# Editing a minibinder against a GatB/YqeY domain-containing protein

A single phenylalanine sits in the sequence of our target, a bacterial GatB/YqeY domain-containing protein. Its ring lies on a helical surface otherwise rich in polar and charged side chains.

Target sequence: MGLREQLDSDMKAALKSRESLRLETIRGARGAIRNKEIEVGDALDDDGIMRVLRTLVKQRMDSVEQFRAAGRDDLADKELSEQAVLERYLPRAPDAAEIEKVVVQLIAEVGAEGPRDLGKVMQPALERLGPAADGKRVSETVKRLLSGS

Starting 69-residue minibinder: DDDDDDAQDRYRQRRVRGALQEAKRENGIKDPERARRFQRRAAAVERALDRGDNRRAWRLLIALLPMLA

Structure prediction before any mutation:
Amino acid sequence: MGLREQLDSDMKAALKSRESLRLETIRGARGAIRNKEIEVGDALDDDGIMRVLRTLVKQRMDSVEQFRAAGRDDLADKELSEQAVLERYLPRAPDAAEIEKVVVQLIAEVGAEGPRDLGKVMQPALERLGPAADGKRVSETVKRLLSGS
Amino acid sequence: DDDDDDAQDRYRQRRVRGALQEAKRENGIKDPERARRFQRRAAAVERALDRGDNRRAWRLLIALLPMLA
Repeated sequence: MGLREQLDSDMKAALKSRESLRLETIRGARGAIRNKEIEVGDALDDDGIMRVLRTLVKQRMDSVEQFRAAGRDDLADKELSEQAVLERYLPRAPDAAEIEKVVVQLIAEVGAEGPRDLGKVMQPALERLGPAADGKRVSETVKRLLSGS
Repeated sequence: DDDDDDAQDRYRQRRVRGALQEAKRENGIKDPERARRFQRRAAAVERALDRGDNRRAWRLLIALLPMLA
């Protein structure tokens, strides 16, 4: 079953269960997908749908940070709830072990020796780990492994 | 990039409208001078939305929200 069909099924389920936040979040996602399809002139496959969903997730993440900084945890928590709905359709982020394995391999491959080589490791690490990788966790891992320890 | 900017802009517009309406509904400012200031800032958010300047509307909304704390 593809992502479009999963979104459609979950929208119907949210409607029947009267889960209004889940329903509105999925409706918004389907609208964003349709807008993108009009823009590119073709139906999106699952990879295209995932790219749209990642953009929507980034929007929520930015809003959470700004609402919390404004002292509005209520609005931030609402954005977090929408983010969680969307993330269920996306691959899991690489865990700490996967990140460390890739970074160790790349440090050896590019000959990185210290913190000034961070950029030489970061670009290929993000490419190899994929778009779900948490850039902050990758950066922290690279910094840790390049630092004298 | 231009497409990401457009999608972000539409998202800002939608969120600003929703959050502003909620803020107006929850407004309990008793001091008349602070209440007038809130109204002026809310009007500025609406004016930015009407001009399509959704980035500015977002910044003005974020600055307005602490007035309700």

All structures and binding effects described here are computed, and none is measured. Each trial edits the incumbent, the best design so far. Residues belong to the binder unless marked as the target's.

## Trial 1: p.Arg15Ala + p.Glu26Gln + p.Leu68Tyr

On helix 1, Arg15 forms salt bridges with target Glu79 and Glu82, and Glu26 with target Arg72, which Leu68 on helix 3 grazes. Here is the prediction for this variant: it binds worse. It has no reliable bound position, plausibly because neutral replacements forfeit the salt bridges, though no edit is isolated.

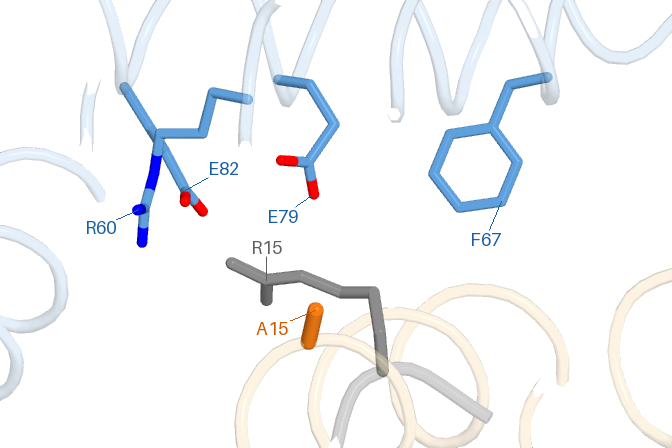
Edit p.Arg15Ala, old side chain gray and new orange, with target Arg60, Glu79 and Glu82 in blue. The close-ups each come from a single predicted structure, whose polar contacts are dashed; only those that persist from model to model count as bonds in the text.

## Trial 2: p.Asp3Arg + p.Arg15Glu

Asp3, early in helix 1, pairs with target Lys36 beside target Glu39, while Arg15 pairs with target Glu79 and Glu82. With both charges reversed, predicted binding deteriorates. The placement becomes uncertain, probably because each new side chain would repel its predecessor's salt-bridge partners.

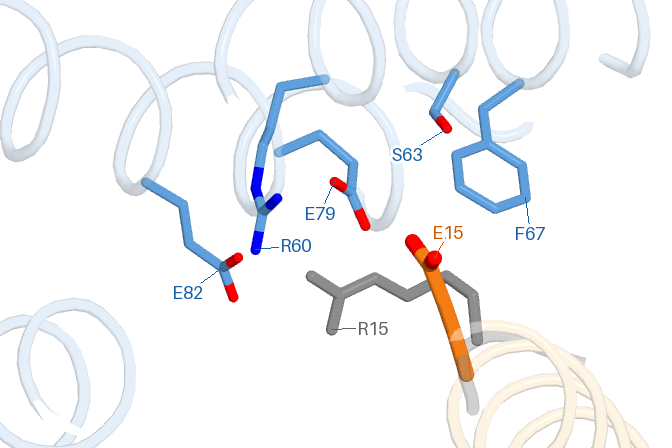
Edit p.Arg15Glu, overlaid on the earlier pose, near target Arg60, Glu79 and Glu82.

## Trial 3: p.Tyr11Asn + p.Trp58Ser

Tyr11 on helix 1 lies against target Gln59 and Arg60 and hydrogen-bonds to target Ser63 and Glu79. Trp58 on helix 3 covers target Ser63, Gln66 and Phe67. With these edits tried, modelled binding drops. No dependable complex emerges, and the small polar replacements likely cannot cover the same surface as the rings.

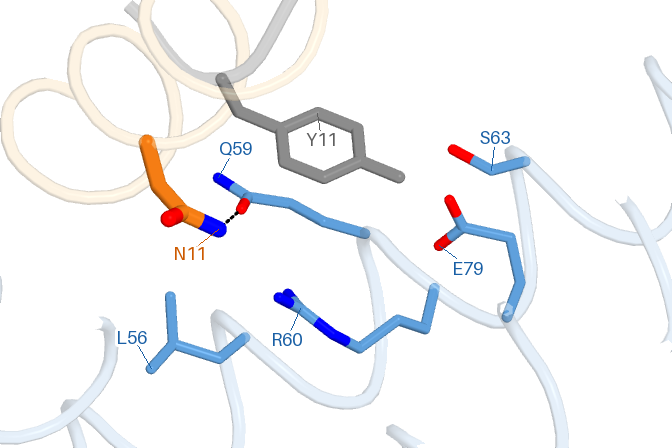
Edit p.Tyr11Asn beside target Gln59, Arg60, Ser63 and Glu79.

## Trial 4: p.Asp3Tyr + p.Glu26Gln + p.Leu65Ile

Asp3 and Glu26 pair with target Lys36 and Arg72 respectively. Leu65 on helix 3 nestles among target Phe67, Ala70, Arg72 and Leu75. By the model's reckoning, the variant is a weaker binder. Its contacts are unresolved, and either lost charges or altered packing could be responsible.

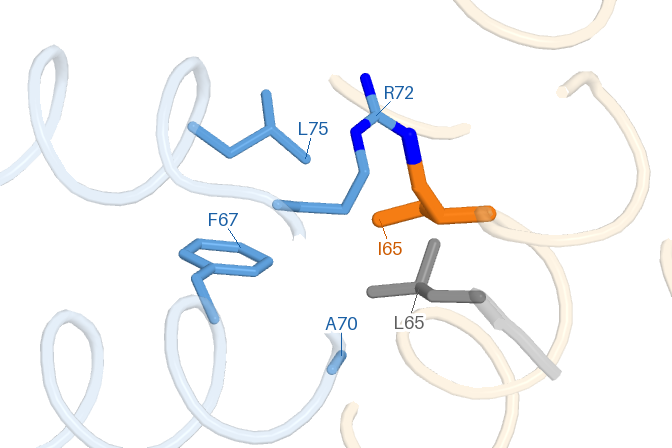
Edit p.Leu65Ile among target Phe67, Ala70, Arg72 and Leu75.

## Trial 5: p.Tyr11Asn

Only Tyr11 changes, the ring that hydrogen-bonds to target Ser63 and Glu79. Assessed for binding, the variant is predicted to hold less strongly than the incumbent. This edit alone leaves the pose uncertain. Asparagine can make hydrogen bonds, but is probably too short to reproduce tyrosine's reach and packing.

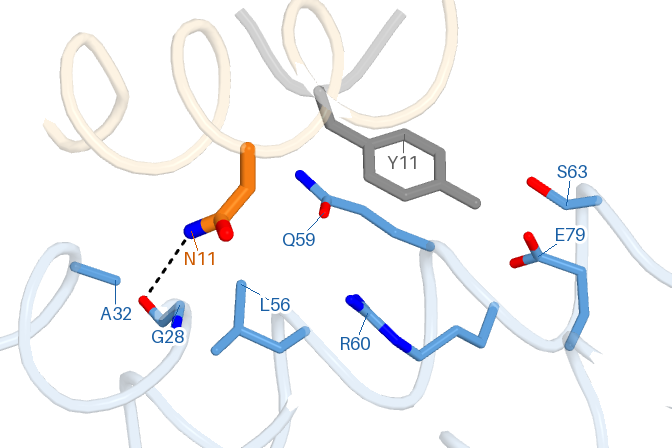
Edit p.Tyr11Asn with target Leu56, Gln59, Ser63 and Glu79.

## Trial 6: p.Asp4Asn + p.Arg15Lys

Asp4 on helix 1 brushes target Thr55, and Arg15 bridges target Glu79 and Glu82. The predicted verdict on this variant: it binds better, and becomes the incumbent. Asn4 hydrogen-bonds to target Thr55 while Lys15 keeps the salt bridges. The added bond may explain the gain, but either edit could contribute.

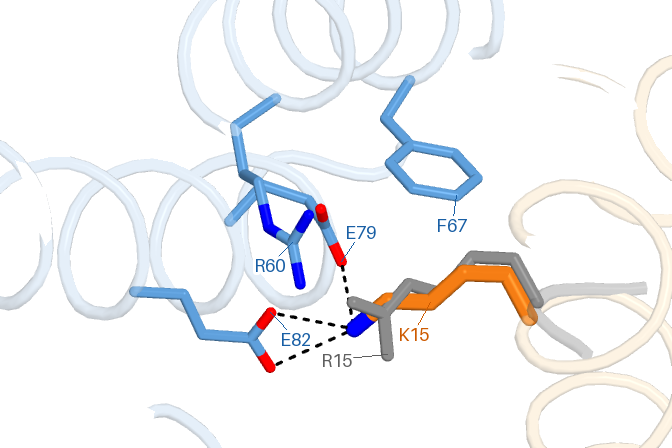
Edit p.Arg15Lys near target Arg60, Glu79 and Glu82.

## Trial 7: p.Gln8His + p.Pro66Ile

Gln8 on helix 1 rests on target Gln59, and Pro66 on helix 3 meets target Ala70. Computed binding improves, so both edits carry forward. His8 adds a hydrogen bond to target Gln59 and Ile66 stays on target Ala70, although Leu65 loses target Leu75. The new bond may help, as may replacing proline, which lacks the backbone hydrogen that helices use.

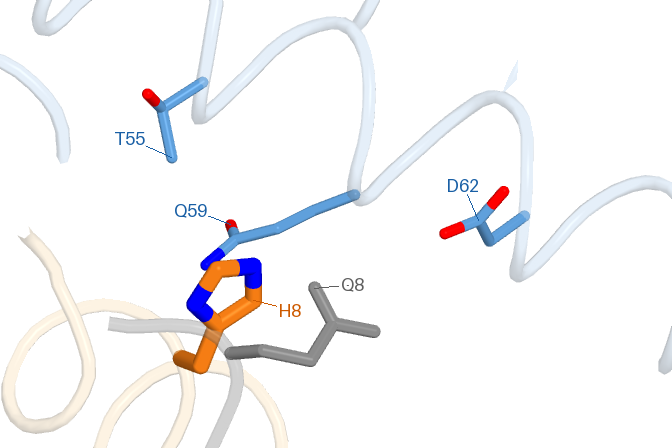
Edit p.Gln8His beside target Thr55, Gln59 and Asp62.

## Trial 8: p.Glu22Leu

Glu22 on helix 1 sits near target Asp74, another negative charge. With leucine tried here, binding rises, per the model, and the edit is kept. Leu22 only skims target Arg72, Asp74 and Leu75, so relief from repulsion seems a likelier cause than tight packing.

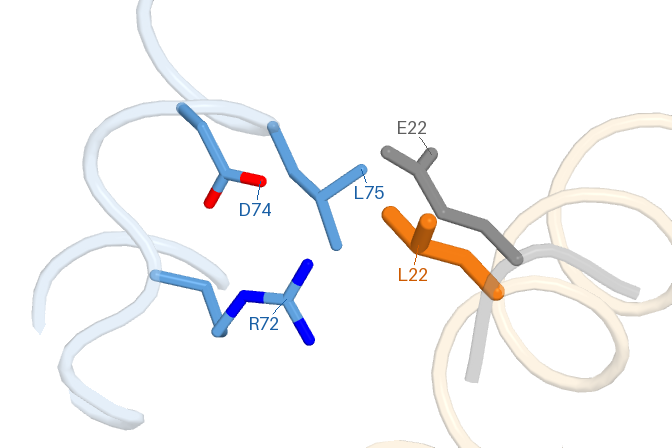
Edit p.Glu22Leu facing target Arg72, Asp74 and Leu75.

## Trial 9: p.Arg14Glu + p.Leu22Thr

Arg14 on helix 1 lies near the similarly charged target Arg60, and Leu22 skims target Arg72, Asp74 and Leu75. The model reckons this variant a far weaker binder. Glu14 finds no lasting partner and Thr22 grazes only target Arg72, although Arg10 gains a hydrogen bond to target Asn35. Threonine's poorer fit to helices may matter, but the contacts hardly explain so large a loss.

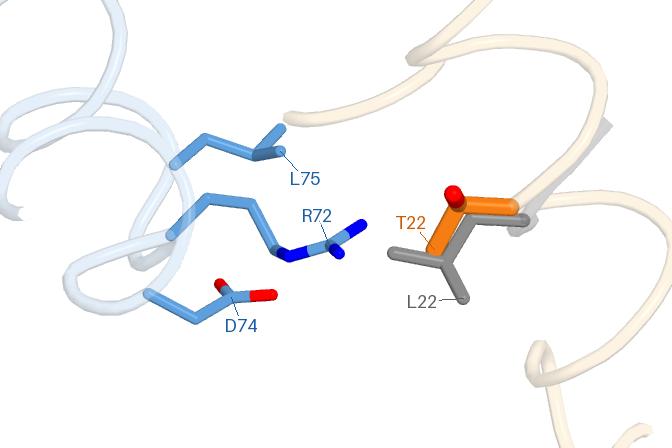
Edit p.Leu22Thr facing target Arg72, Asp74 and Leu75.

## Trial 10: p.Asp3Ser + p.Arg12Tyr

In this incumbent, neither Asp3 nor Arg12 on helix 1 touches the target consistently. When binding is computed, the variant holds far less strongly. The binder shifts position, yet neither new residue makes a stable contact, so the cause is unclear.

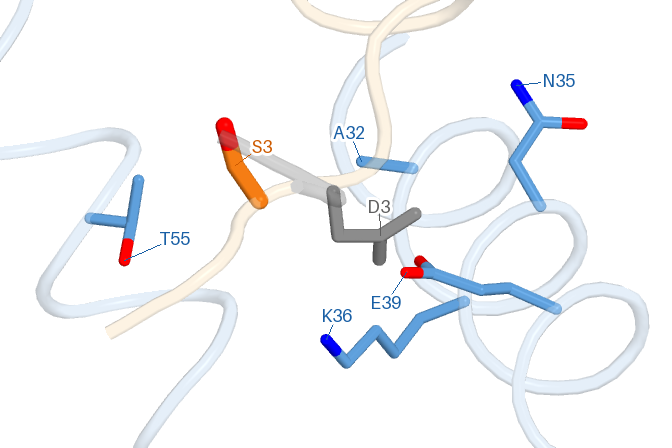
Edit p.Asp3Ser near target Asn35, Lys36 and Glu39.

## Trial 11: p.Ala7Ile + p.Arg12Tyr

Ala7 on helix 1 makes a backbone hydrogen bond to target Gln59, and Arg12 has no regular partner. Here is how the variant fares in prediction: it binds worse. Ile7 settles against target Ala32 and Val52, and Tyr12 brushes target Ser63. Suspicion falls on Tyr12, shared with the previous trial, though neither trial isolates it.

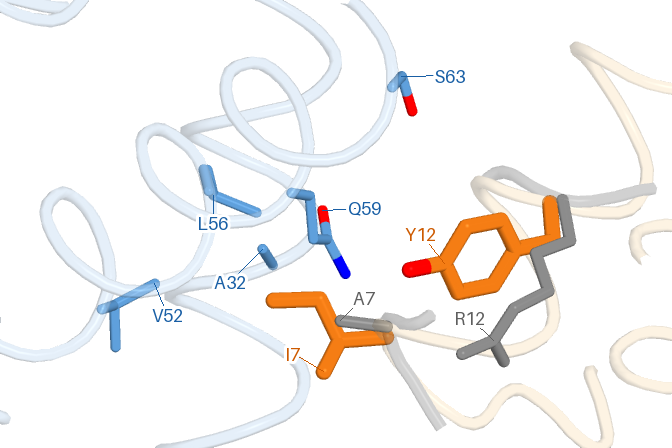
Edits p.Ala7Ile + p.Arg12Tyr with target Ala32, Val52, Gln59 and Ser63.

## Trial 12: p.Asp1Met + p.Leu65Ile

Asp1, in the opening loop, has no persistent contact, while Leu65 leans on target Phe67 and Arg72. Predicted binding deteriorates sharply against the incumbent. No trustworthy pose remains. Isoleucine branches closer to the backbone than leucine and may fit poorly here, though Met1 cannot be excluded.

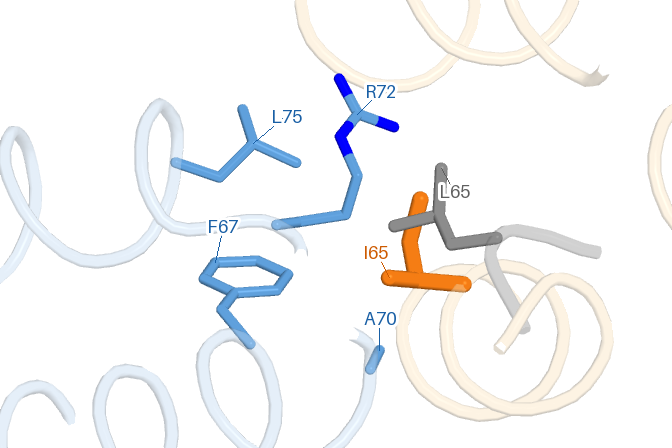
Edit p.Leu65Ile beside target Phe67 and Arg72.

## Trial 13: p.Tyr11Arg + p.Leu61Pro

Tyr11 engages target Gln59, Arg60, Ser63 and Glu79, and Leu61 on helix 3 just reaches target Phe67. With this pair tried, modelled binding drops steeply. The binder cannot be placed reliably. Arginine could be repelled by target Arg60, and proline could distort helix 3.

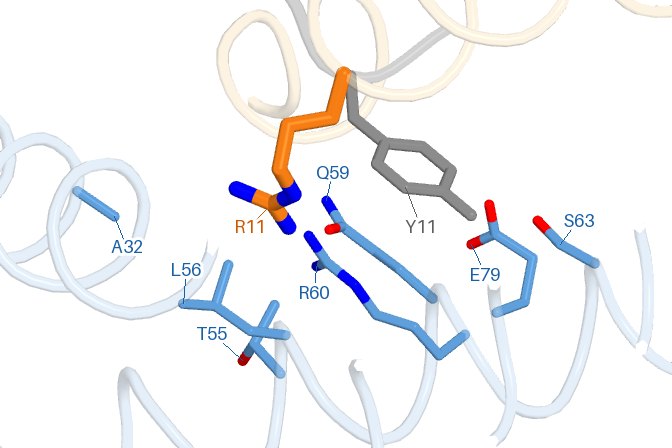
Edit p.Tyr11Arg, overlaid on the earlier pose, near target Gln59, Arg60 and Glu79.

## Trial 14: p.Asp3His + p.Leu61Tyr

Asp3 lacks a consistent partner, and Leu61 lightly meets target Phe67. By the model's estimate, this is a much weaker binder. Its bound arrangement is uncertain. The larger tyrosine might crowd the interface or the binder's own helices, but no contacts confirm this.

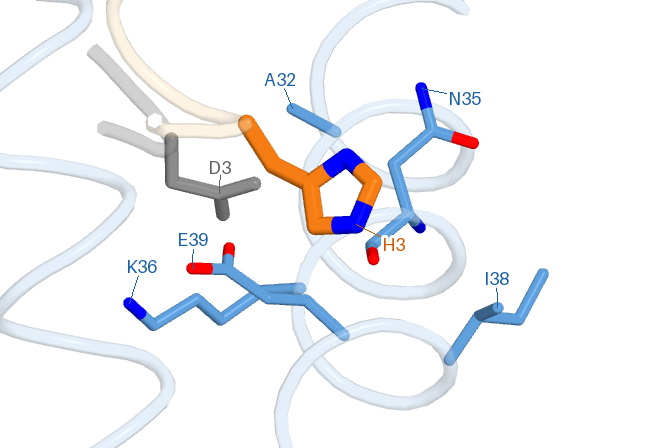
Edit p.Asp3His, overlaid on the earlier pose, near target Asn35, Lys36 and Glu39.

## Trial 15: p.Asp3Ser + p.Ala7Ile + p.His8Asn

Asp3 has no stable contact, while the Ala7 backbone and His8 both meet target Gln59. On assessment, the variant is predicted to bind more strongly, and it becomes the incumbent. Ser3 hydrogen-bonds to target Lys36, Ile7 fits against target Lys36, Val52, Thr55 and Leu56, and Asn8 stays on target Gln59.

Covering this largely nonpolar patch is a plausible benefit. However, Ser3 and Ile7 each appear earlier in a losing variant with Tyr12, so the credit belongs to the combination.

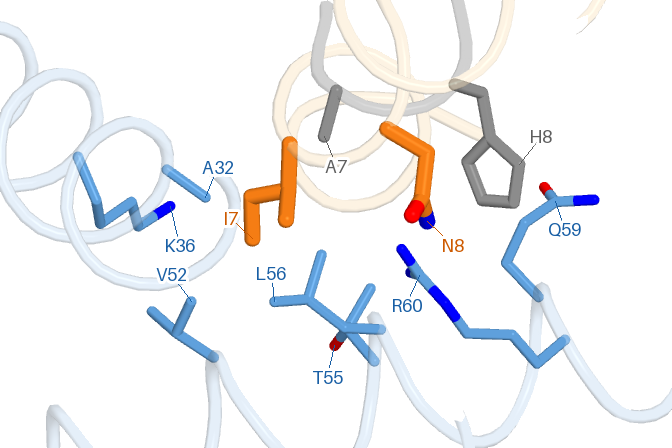
Edits p.Ala7Ile + p.His8Asn with target Lys36, Val52, Thr55, Leu56 and Gln59.

## Trial 16: p.Ser3Leu + p.Leu65Ile

Ser3 hydrogen-bonds to target Lys36, and Leu65 rests on target Phe67. The computed result for this variant: it binds far worse. No convincing pose appears. Leucine's side chain cannot supply serine's hydrogen bond, and every variant with Ile65 has lost, which implicates it without isolating it.

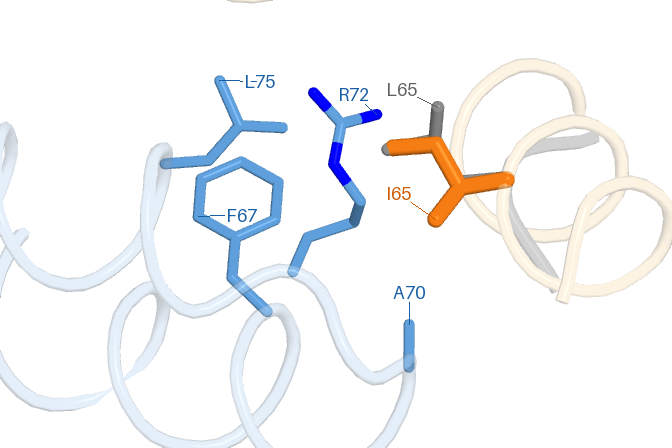
Edit p.Leu65Ile with target Phe67, Ala70 and Leu75.

## Trial 17: p.Trp58Phe

Trp58 lies against target Ser63 and Phe67 and hydrogen-bonds to target Gln66. Predicted binding holds about steady, and the incumbent stays. Phe58 retains only the contact with target Phe67, suggesting that aromatic packing matters more here than the hydrogen bond.

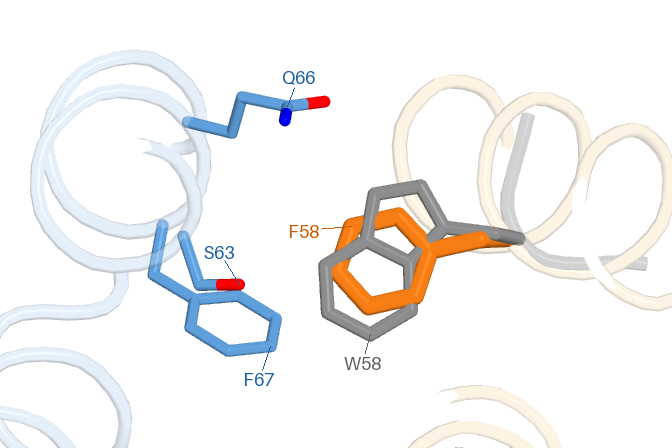
Edit p.Trp58Phe beside target Ser63, Gln66 and Phe67.

## Trial 18: p.Arg12Tyr + p.Trp58Phe

Arg12 now grazes target Gln59, while Trp58 meets target Ser63, Gln66 and Phe67. With both edits tried, binding drops, per the model. Tyr12 hydrogen-bonds to target Asp62 and Phe58 touches the tryptophan's partners, but Ile7 loses target Thr55. Since p.Trp58Phe alone is roughly neutral, Tyr12 is the likely cause, perhaps by nudging helix 1 out of place.

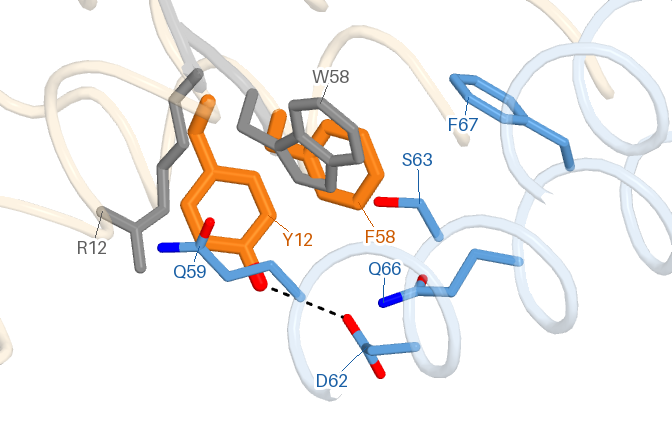
Edits p.Arg12Tyr + p.Trp58Phe with target Gln59, Asp62, Gln66 and Phe67.

## The resulting design

The best design comes from trial 15 and is predicted to bind far better than the start. It carries p.Asp3Ser + p.Asp4Asn + p.Ala7Ile + p.Gln8Asn + p.Arg15Lys + p.Glu22Leu + p.Pro66Ile.

Final sequence: DDSNDDINDRYRQRKVRGALQLAKRENGIKDPERARRFQRRAAAVERALDRGDNRRAWRLLIALLIMLA

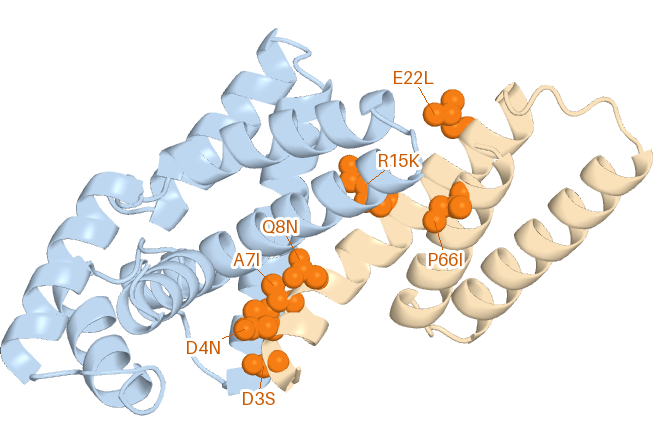
The final complex, with the target pale blue, the binder pale orange and side chains that differ from the start as orange spheres.

## What this target wants

On helix 1, the predictions favor tyrosine at position 11, reaching target Ser63 and Glu79, and a positive charge at 15 for target Glu79 and Glu82. At 22, near target Asp74, they prefer leucine to glutamate. On evidence from combined edits, they also favor isoleucine at 7 against target Val52 and Leu56, with small, neutral polar residues at 3, 4 and 8.

On helix 3, they favor nonpolar cover around target Phe67 and Ala70: an aromatic ring at 58, leucine at 65 and isoleucine at 66, alongside the untested Ile62.

The predictions argue against asparagine at 11 and tyrosine at 12. Less certainly, because other edits accompany them, they disfavor removing the positive charge at 15, placing proline or tyrosine at 61, and using isoleucine at 65.